Designing a minibinder against a MarR family regulator

The target is a DNA-binding transcriptional regulator of the MarR family, from Actinomycetes.

Target sequence: MPPAKRKTDSSATAKPVTPYAEFERAVAVYTAAGGQESVQRIVTAISRVGRRLDIYYRQQFLDLDISPGEWSVLTSLAVEGPEGHSTPSHLADVCGVSPSTMTHRLDGMVARELVAREPDATNRTRMQVTLTSAGWELFRRAVTEADVVESNLVTPLDDDERRQLAMLLEKIVAGLRAH

Starting binder, a helical protein of 94 residues: SKDEEEIRELYEEALRLAKEVGPLVEKILKRTGDPNSKEYKKAMRRFGRGMELFGNNVEFIKAEGGKLSPERIKQILRQSVKNFKFEREAIRKM

In silico complex, binder last:
């Protein structure tokens, strides 16, 4: 019988681990390994907050009965404005999937009446994809529901702190280079 | 004080709304007869998330002690009230 992990090790089970405690421990581990503390505090925080948002978005997709792939299509069409339209090939590019994967996805979304496909009036070999009113309503509902969790994320920050954080993050974004 | 009274009222309103949502979830279980139904699981997930977000807000307010202005505390609690109203209506439509 291998040595059992003893439940009596009080140092290993003395208190619950909070997300902030995990954050602090991760920063300490990276810093002890040679990382720069100020940098590690920033990148670890971004990573942890991002993971928490991903959990909430996954729950939201279950609640709305849509997949992340379907959401990507809705988002891509909505970005085109109230008359959002695109083509299957463009949607495949933007969503990062093969043409056959996008065709199957659009088949299901048409069956659910979230999108419509019609031949392009100027080129009958091309299909035009548009949001239906039901598709737009689902997108709008998803945005409204996401606002709940996104607003909760920044609850610890007052308005000035939110503006400052946004400005600092935008400086980082502006420094990124396209690859 | 007036701020303390308003804060208490907002906290109690959030609790009152949470108490309204629980029975709505139970009603779905009773209607479906199946705790594994999609409808019941969705309602439980929504209610659980609402309670988690409210708990996060309360824990943050407690952890900050007196460092938060009364207006910040009210803003946070108003968000909890808004969240539960939203969940109530979403579950009602199920």
């Amino acid at each position: 019988m291998p040595p059992a992990k003893r439940k009596t090790d009080s140092s290993a089970t003395a208190k619950p681990v909070t997300p902030y405690a995990e954050f602090e421990r991760a920063v300490a581990v990276y810093t002890a390994a040679g990382g720069q503390e100020s940098v590690q505090r920033i990148v670890t925080a971004i990573s942890r907050v991002g993971r928490r948002l991903d959990i909430y978005y996954r729950q939201q997709f279950l609640d709305l009965d849509i997949s992340p792939g379907e959401w990507s299509v809705l988002t891509s069409l909505a970005v085109e404005g109230p008359e959002g339209h695109s083509t299957p090939s463009h949607l495949a590019d933007v969503c990062g999937v093969s043409p056959s994967t996008m065709t199957h996805r659009l088949d299901g979304m048409v069956a659910r009446e979230l999108v419509a496909r019609e031949p392009d009036a100027t080129n009958r070999t091309r299909m035009q994809v548009t949001l239906t009113s039901a598709g737009w309503e689902l997108f709008r509902r998803a945005v409204t529901e996401a606002d709940v969790v996104e607003s909760n994320l920044v609850t610890p920050l007052d308005d000035d702190e939110r503006r400052q954080l946004a400005m600092l993050l935008e400086k980082i974004v502006a420094g990124l280079r396209a690859h | 004080s007036k701020d303390e009274e308003e804060i208490r009222e907002l906290y109690e309103e959030a609790l009152r709304l949470a108490k309204e949502v629980g029975p709505l979830v139970e009603k779905i279980l009773k209607r479906t007869g199946d705790p594994n139904s999609k409808e019941y699981k969705k309602a439980m997930r929504r209610f659980g998330r609402g309670m988690e977000l409210f708990g996060n807000n309360v824990e943050f307010i407690k952890a900050e002690g007196g460092k938060l202005s009364p207006e910040r505390i009210k803003q946070i609690l108003r968000q909890s009230v808004k969240n539960f109203k939203f969940e109530r209506e979403a579950i009602r439509k199920m």

The target's site includes helical residues from R52 to L64 and from T144 to N152, along with a loop from T155 to D158. All structures and outcomes here are computed, and no experiment has confirmed them. Each step changes the template, the best binder so far, and is compared with it.

1. Q: Binder R46, on helix 2, forms salt bridges with target D63 and E145, while I76 and N83, on helix 3, rest against target T155 and V148. What does R46E/I76L/N83M do? A: It scores far below the template, with no reliable pose. A glutamate facing two acids is a plausible cause, though the three changes cannot be separated.

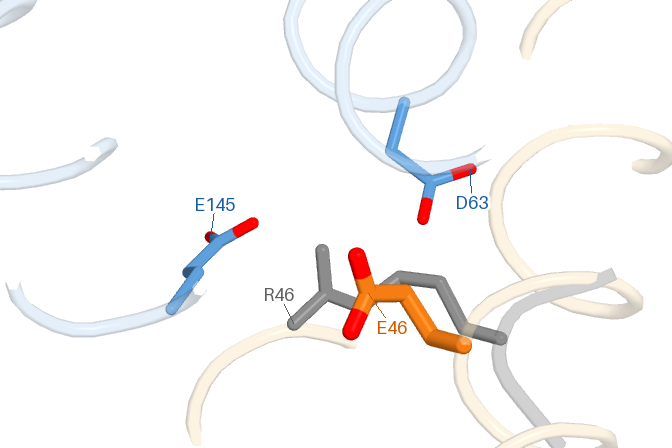
R46E near target D63 and E145, with the variant overlaid on the template's pose; close-ups show old side chains gray, new ones orange and target residues blue. Throughout, dashed lines are the polar contacts of just the one model drawn; the text counts only contacts that most of the models share.

2. Q: What if I76V alone shortens the binder side chain resting on target T155? A: The modelled interaction is essentially unchanged, so I76 stays. Valine still reaches T155, suggesting that the extra carbon matters little.

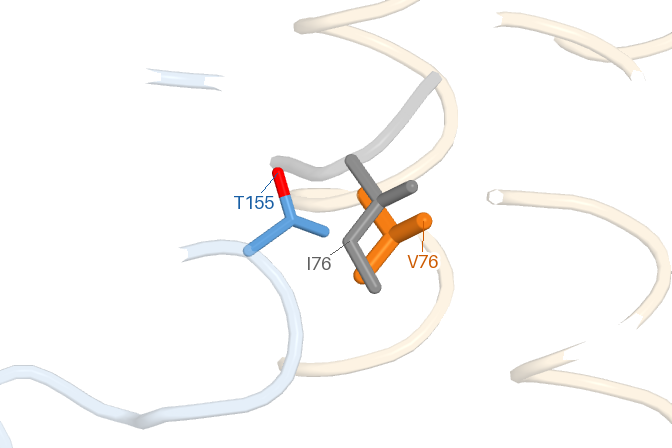
I76V beside target T155.

3. Q: Binder N57, on helix 2, hydrogen bonds to target N152, and F86, on helix 3, lies against target T144 and E145. How does N57K/F86P fare? A: The modelled interaction gets much weaker, and no dependable pose emerges. Proline may disrupt the helix, and lysine may be a poor substitute for the short amide.

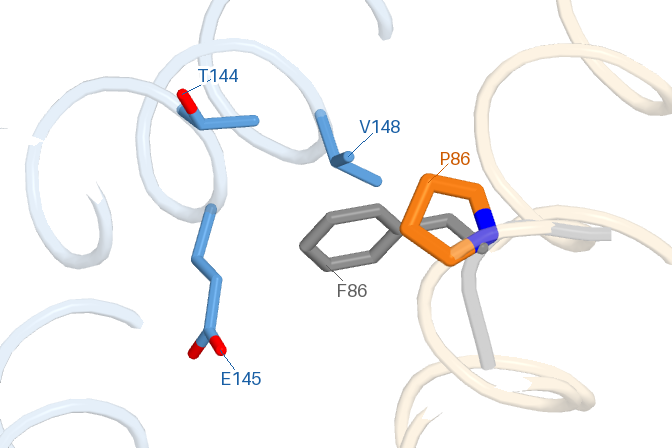
F86P near target T144, E145 and V148, with the variant overlaid on the template's pose.

4. Q: Binder F60, on helix 2, sits against target P156. What comes of adding a hydroxyl with F60Y? A: The variant scores level with the template and is not kept. Tyrosine preserves the contact between ring and proline. Binder R72 gains a salt bridge to target D158, and binder Q79 meets target N152 and T155, without evident benefit.

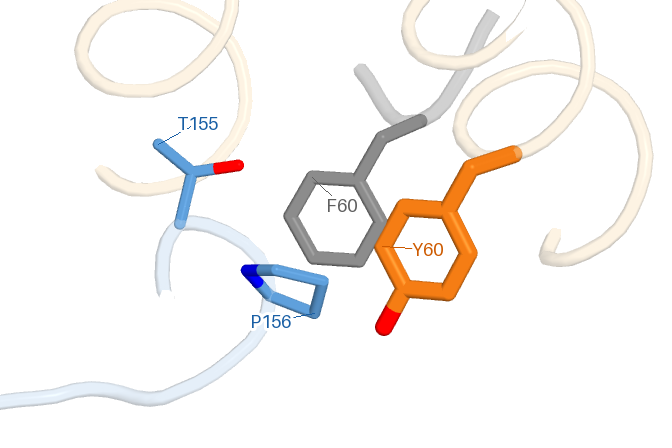
F60Y beside target T155 and P156.

5. Q: Binder N56, on helix 2, only grazes target Y56 and N152. What happens with N56D? A: The design is predicted to bind more tightly and becomes the template. The aspartate forms a salt bridge with target R52, probably profiting from a charge added with little difference in shape. Binder N57 also gains a hydrogen bond to target T155, and binder Q79 settles against target N152 and T155.

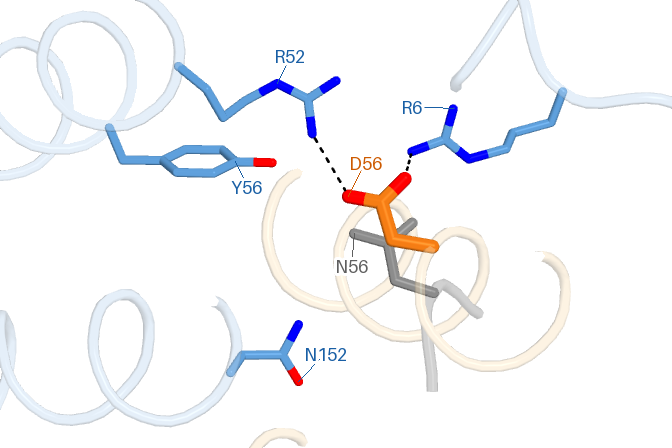
N56D among target R6, R52, Y56 and N152.

6. Q: Binder R45, on helix 2, lies along target Q59 and L62 and pairs with target D63. What follows from R45D? A: This variant scores far below the template and cannot be placed with confidence. The likely reason is that a short acid loses the reach of arginine and sets like charge against D63.

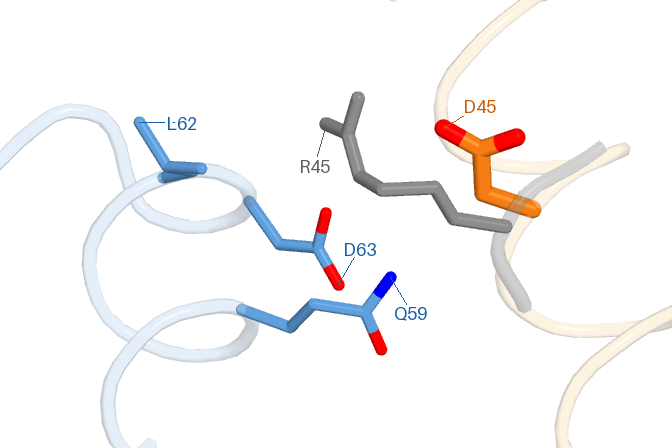
R45D near target Q59, L62 and D63.

7. Q: On binder helix 2, L53 nestles against target Y56, V149 and N152, E59 brushes target T18 and P19, and F60 covers target P156. What about L53T/E59I/F60I? A: Predicted binding is much weaker, and the pose is uncertain. Shrinking two hydrophobic contacts may be responsible, and all three replacements are beta-branched, which tends to disfavor a helix.

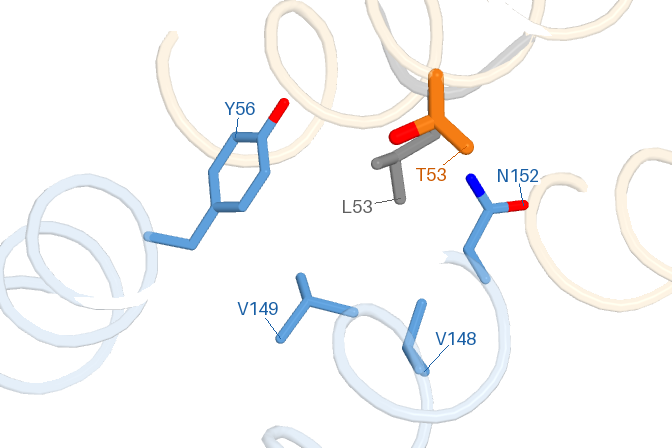
L53T near target Y56, V148, V149 and N152, with the variant overlaid on the template's pose.

8. Q: Neither binder E5, on helix 1, nor E87, on helix 3, has a lasting contact with the target. What does E5R/E87Y do? A: The modelled interaction gets stronger, and both changes enter the template. Y87 packs against target V148, while R5 stays clear of the target and binder R46 loses its salt bridge to target D63. Covering the hydrophobic valine is a plausible benefit, but the tyrosine is not tested alone.

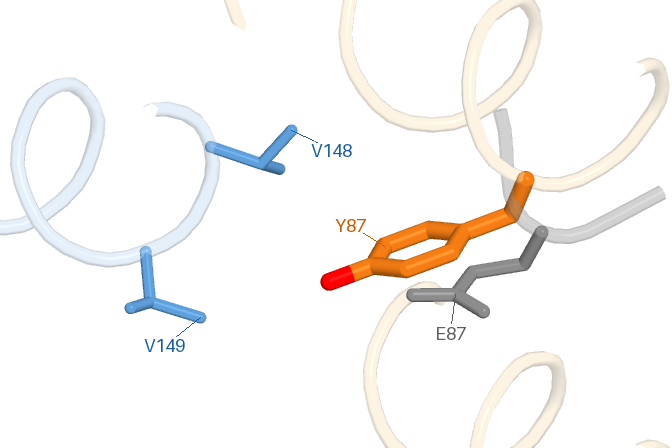
E87Y beside target V148 and V149.

9. Q: Binder K38, on helix 2, pairs with target D65. R72, on helix 3, hydrogen bonds to the target backbone at T155, P156 and L157 and leans on D158. How does K38R/R72Y compare? A: It scores below the template. R38 keeps the salt bridge, and Y72 keeps backbone bonds while packing more widely on the loop, though binder L53 loses target V149. These contacts offer no clear explanation.

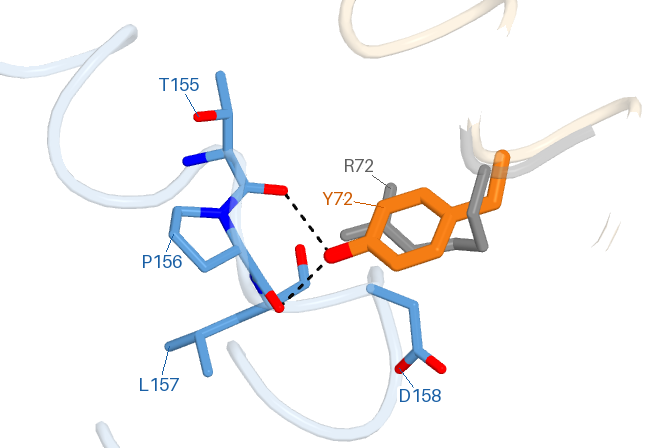
R72Y beside target T155, P156, L157 and D158.

10. Q: Binder R5 makes no steady contact with the target. Does R5K matter? A: The modelled interaction holds steady, and R5 remains. Lysine is equally out of touch with the target, so the position appears indifferent between these two positive residues.

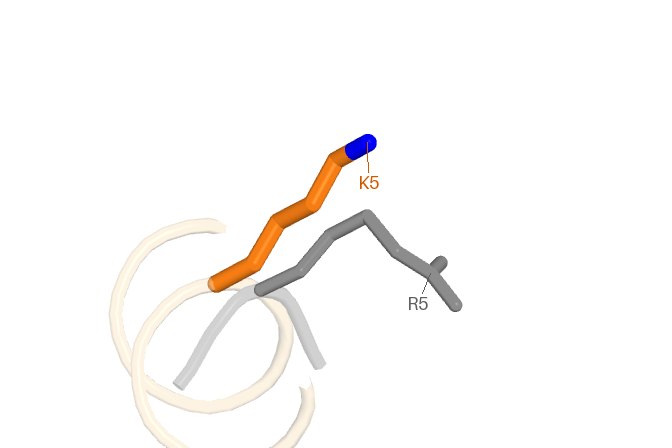
R5K, with no target residue near enough to draw.

11. Q: Binder F60 rests on target P156, N83 touches target V148 and hydrogen bonds to N152, and F86 spans target T144, E145 and V148. What is the effect of F60L/N83Y/F86W? A: The design is predicted to bind much more weakly, with no trustworthy pose. Two larger side chains a turn apart may crowd the target helix, though the lost ring at binder position 60 could also contribute.

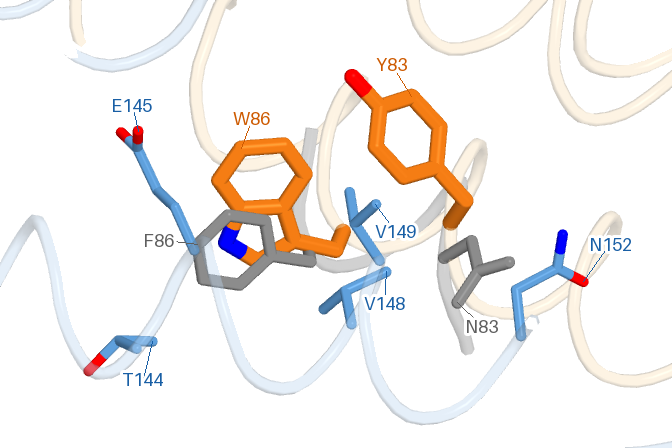
F86W and N83Y near target T144, E145, V148, V149 and N152.

12. Q: Binder R45 contacts target Q59, L62 and D63, and binder R46 pairs with target E145. Where does R45N/R46W lead? A: The modelled interaction gets far weaker. N45 hydrogen bonds to D63 and W46 lies against E145, but both salt bridges are gone, and binder R49 loses its bonds to target Q59 and D63. This acidic patch seems to need positive charge more than mere contact.

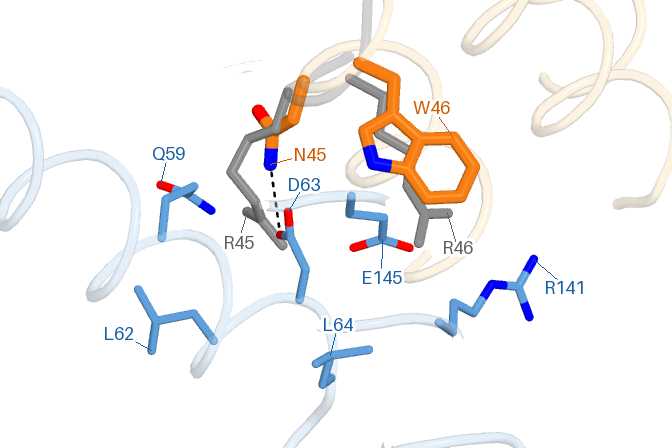
R45N and R46W among target Q59, L62, D63, L64, R141 and E145.

13. Q: With binder R46 bridging to target E145, and binder L53 tucked against target Y56, V149 and N152, what does R46K/L53R bring? A: It scores far below the template and yields no reliable pose. Since lysine keeps the charge, suspicion falls more on forcing arginine into a largely hydrophobic spot, though neither change is isolated.

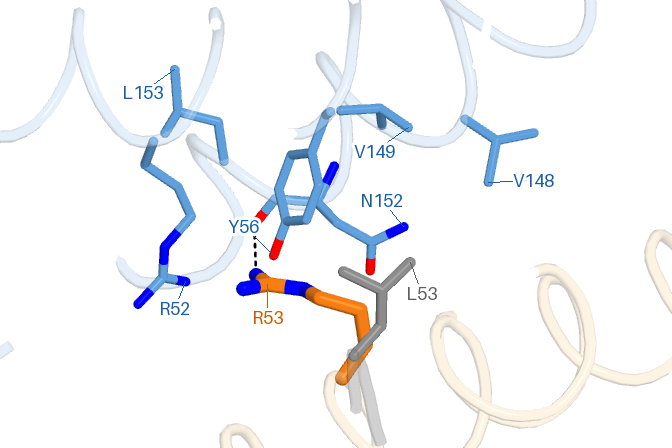
L53R near target R52, Y56, V148, V149, N152 and L153.

14. Q: Binder R5 and V58, the latter on helix 2, lack steady target contacts, whereas binder N83 meets target V148 and N152. What happens with R5E/V58L/N83D? A: Weaker binding is predicted. E5 and L58 stay off the target and D83 keeps both contacts, but binder Q79 loses target S151 and N152. A charge beside V148 may be costly, though the other two changes could act indirectly.

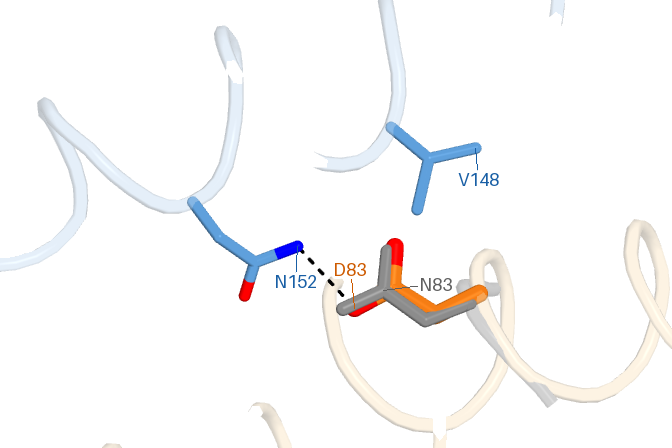
N83D beside target V148 and N152.

15. Q: Binder R45 engages target Q59, L62 and D63, while Q75, on helix 3, skims target D159 and R162. How does R45A/Q75Y turn out? A: The modelled interaction gets much weaker. Y75 hydrogen bonds to R162, but A45 hardly reaches D63. Binder L53 loses target Y56, and binder R72 loses part of its hold on the loop and nears the like-charged R162. Removing R45 is the likeliest cause, in keeping with steps 6 and 12.

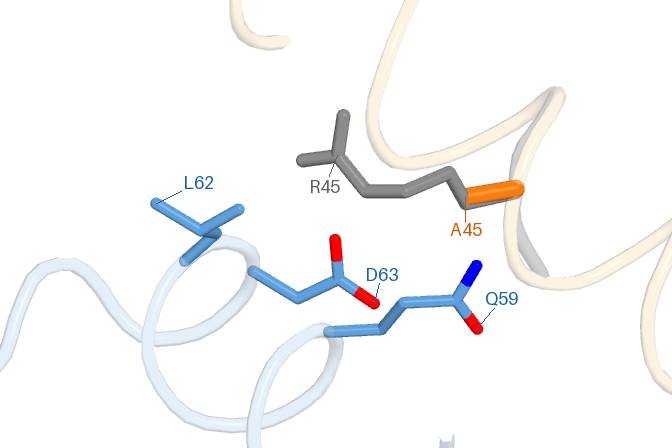
R45A near target Q59, L62 and D63.

16. Q: Binder F47 and E64, on helix 2, and A90, on helix 3, have no persistent target contacts. What does F47Y/E64Q/A90V do? A: It scores above the template, and all three changes are carried forward. V90 just grazes target E145, Y47 and Q64 remain out of contact, and binder R46 now packs against target D63. Such modest differences leave the improvement largely unexplained.

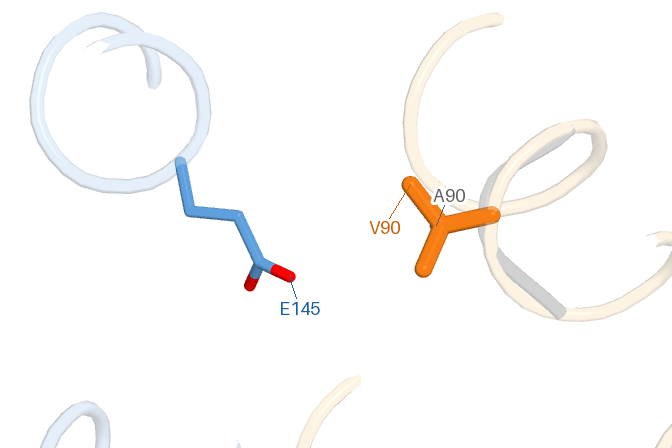
A90V beside target E145.

17. Q: Binder N57 hydrogen bonds to target N152 and T155, and binder F60 lies on target P156. What results from N57S/F60L? A: The variant is predicted to bind more weakly. L60 still meets P156, but S57 scarcely reaches N152, and binder R72 trades its bond to the P156 backbone for packing. Serine is probably too short to make the amide's bonds, though leucine may share the blame.

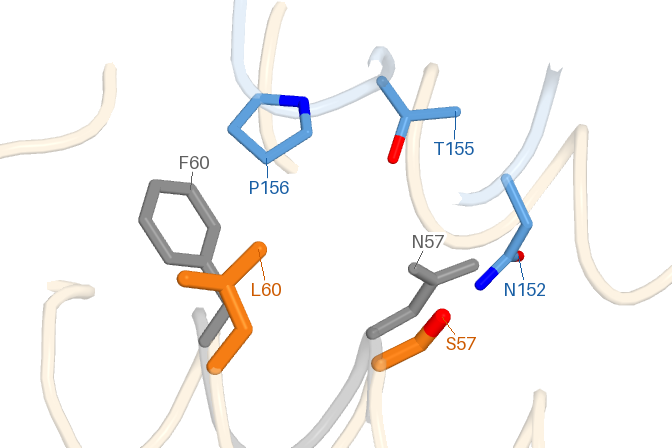
N57S and F60L beside target N152, T155 and P156.

18. Q: Binder F86 spans target T144, E145 and V148. Can the leucine of F86L do the same job? A: The modelled interaction gets weaker. L86 keeps T144 and E145 but misses V148. Despite a new salt bridge from binder K82 to target D147, binder D56 loses target R52, and binder E52 and L53 lose their packing on target Y56. The ring may help seat the whole interface.

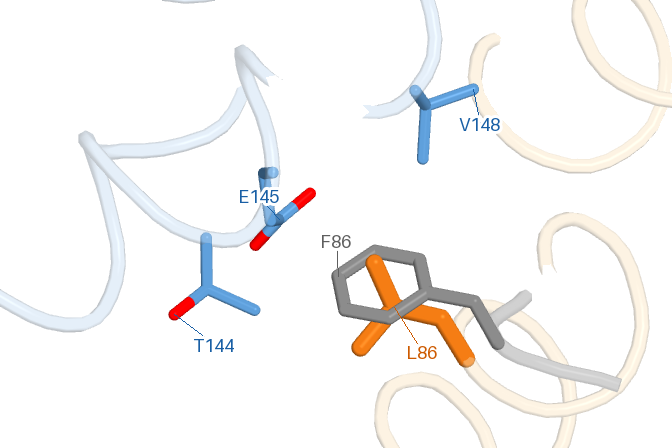
F86L beside target T144, E145 and V148.

The best design is the template from step 16, carrying E5R/F47Y/N56D/E64Q/E87Y/A90V. It scores far above the starting binder, and its interface is predicted with confidence.

Final sequence: SKDEREIRELYEEALRLAKEVGPLVEKILKRTGDPNSKEYKKAMRRYGRGMELFGDNVEFIKAQGGKLSPERIKQILRQSVKNFKFYREVIRKM

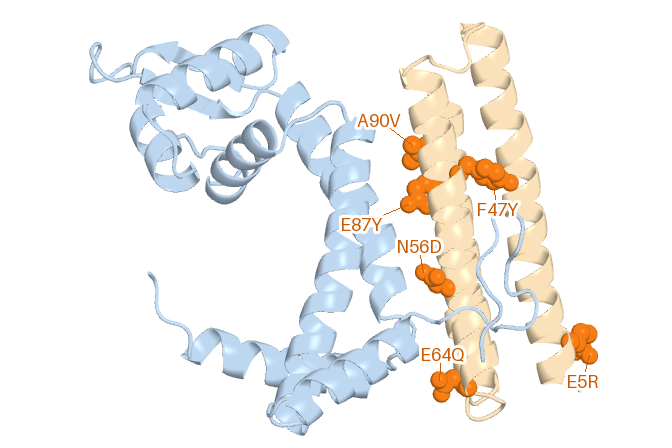
The whole final complex, with the target pale blue, the binder pale orange and side chains that differ from the start shown as orange spheres.

What does this target want from a binder? The predictions favor long, positive side chains on helix 2, with K42, R45, R46 and R49 facing the target's acidic D63, D65 and E145. Further along, they favor an acid at binder position 56 for target R52, a hydrophobic L53 against target Y56 and V149, the N57 amide for target N152 and T155, and phenylalanine or tyrosine at position 60 over target P156.

On helix 3, the favored arrangement has R72 bonding to the target's loop backbone, isoleucine or valine at position 76 on target T155, the neutral amides Q79 and N83 by target N152, and aromatic F86 and Y87 over target V148.

The clearest things to avoid are an acid at binder position 45 and the swap of the F86 ring for leucine. With less certainty, because the changes come in groups, the predictions also disfavor removing positive charge from positions 45 and 46, putting polar or charged residues at 53, shortening N57, and placing bulkier rings or a proline in the stretch from 83 to 86.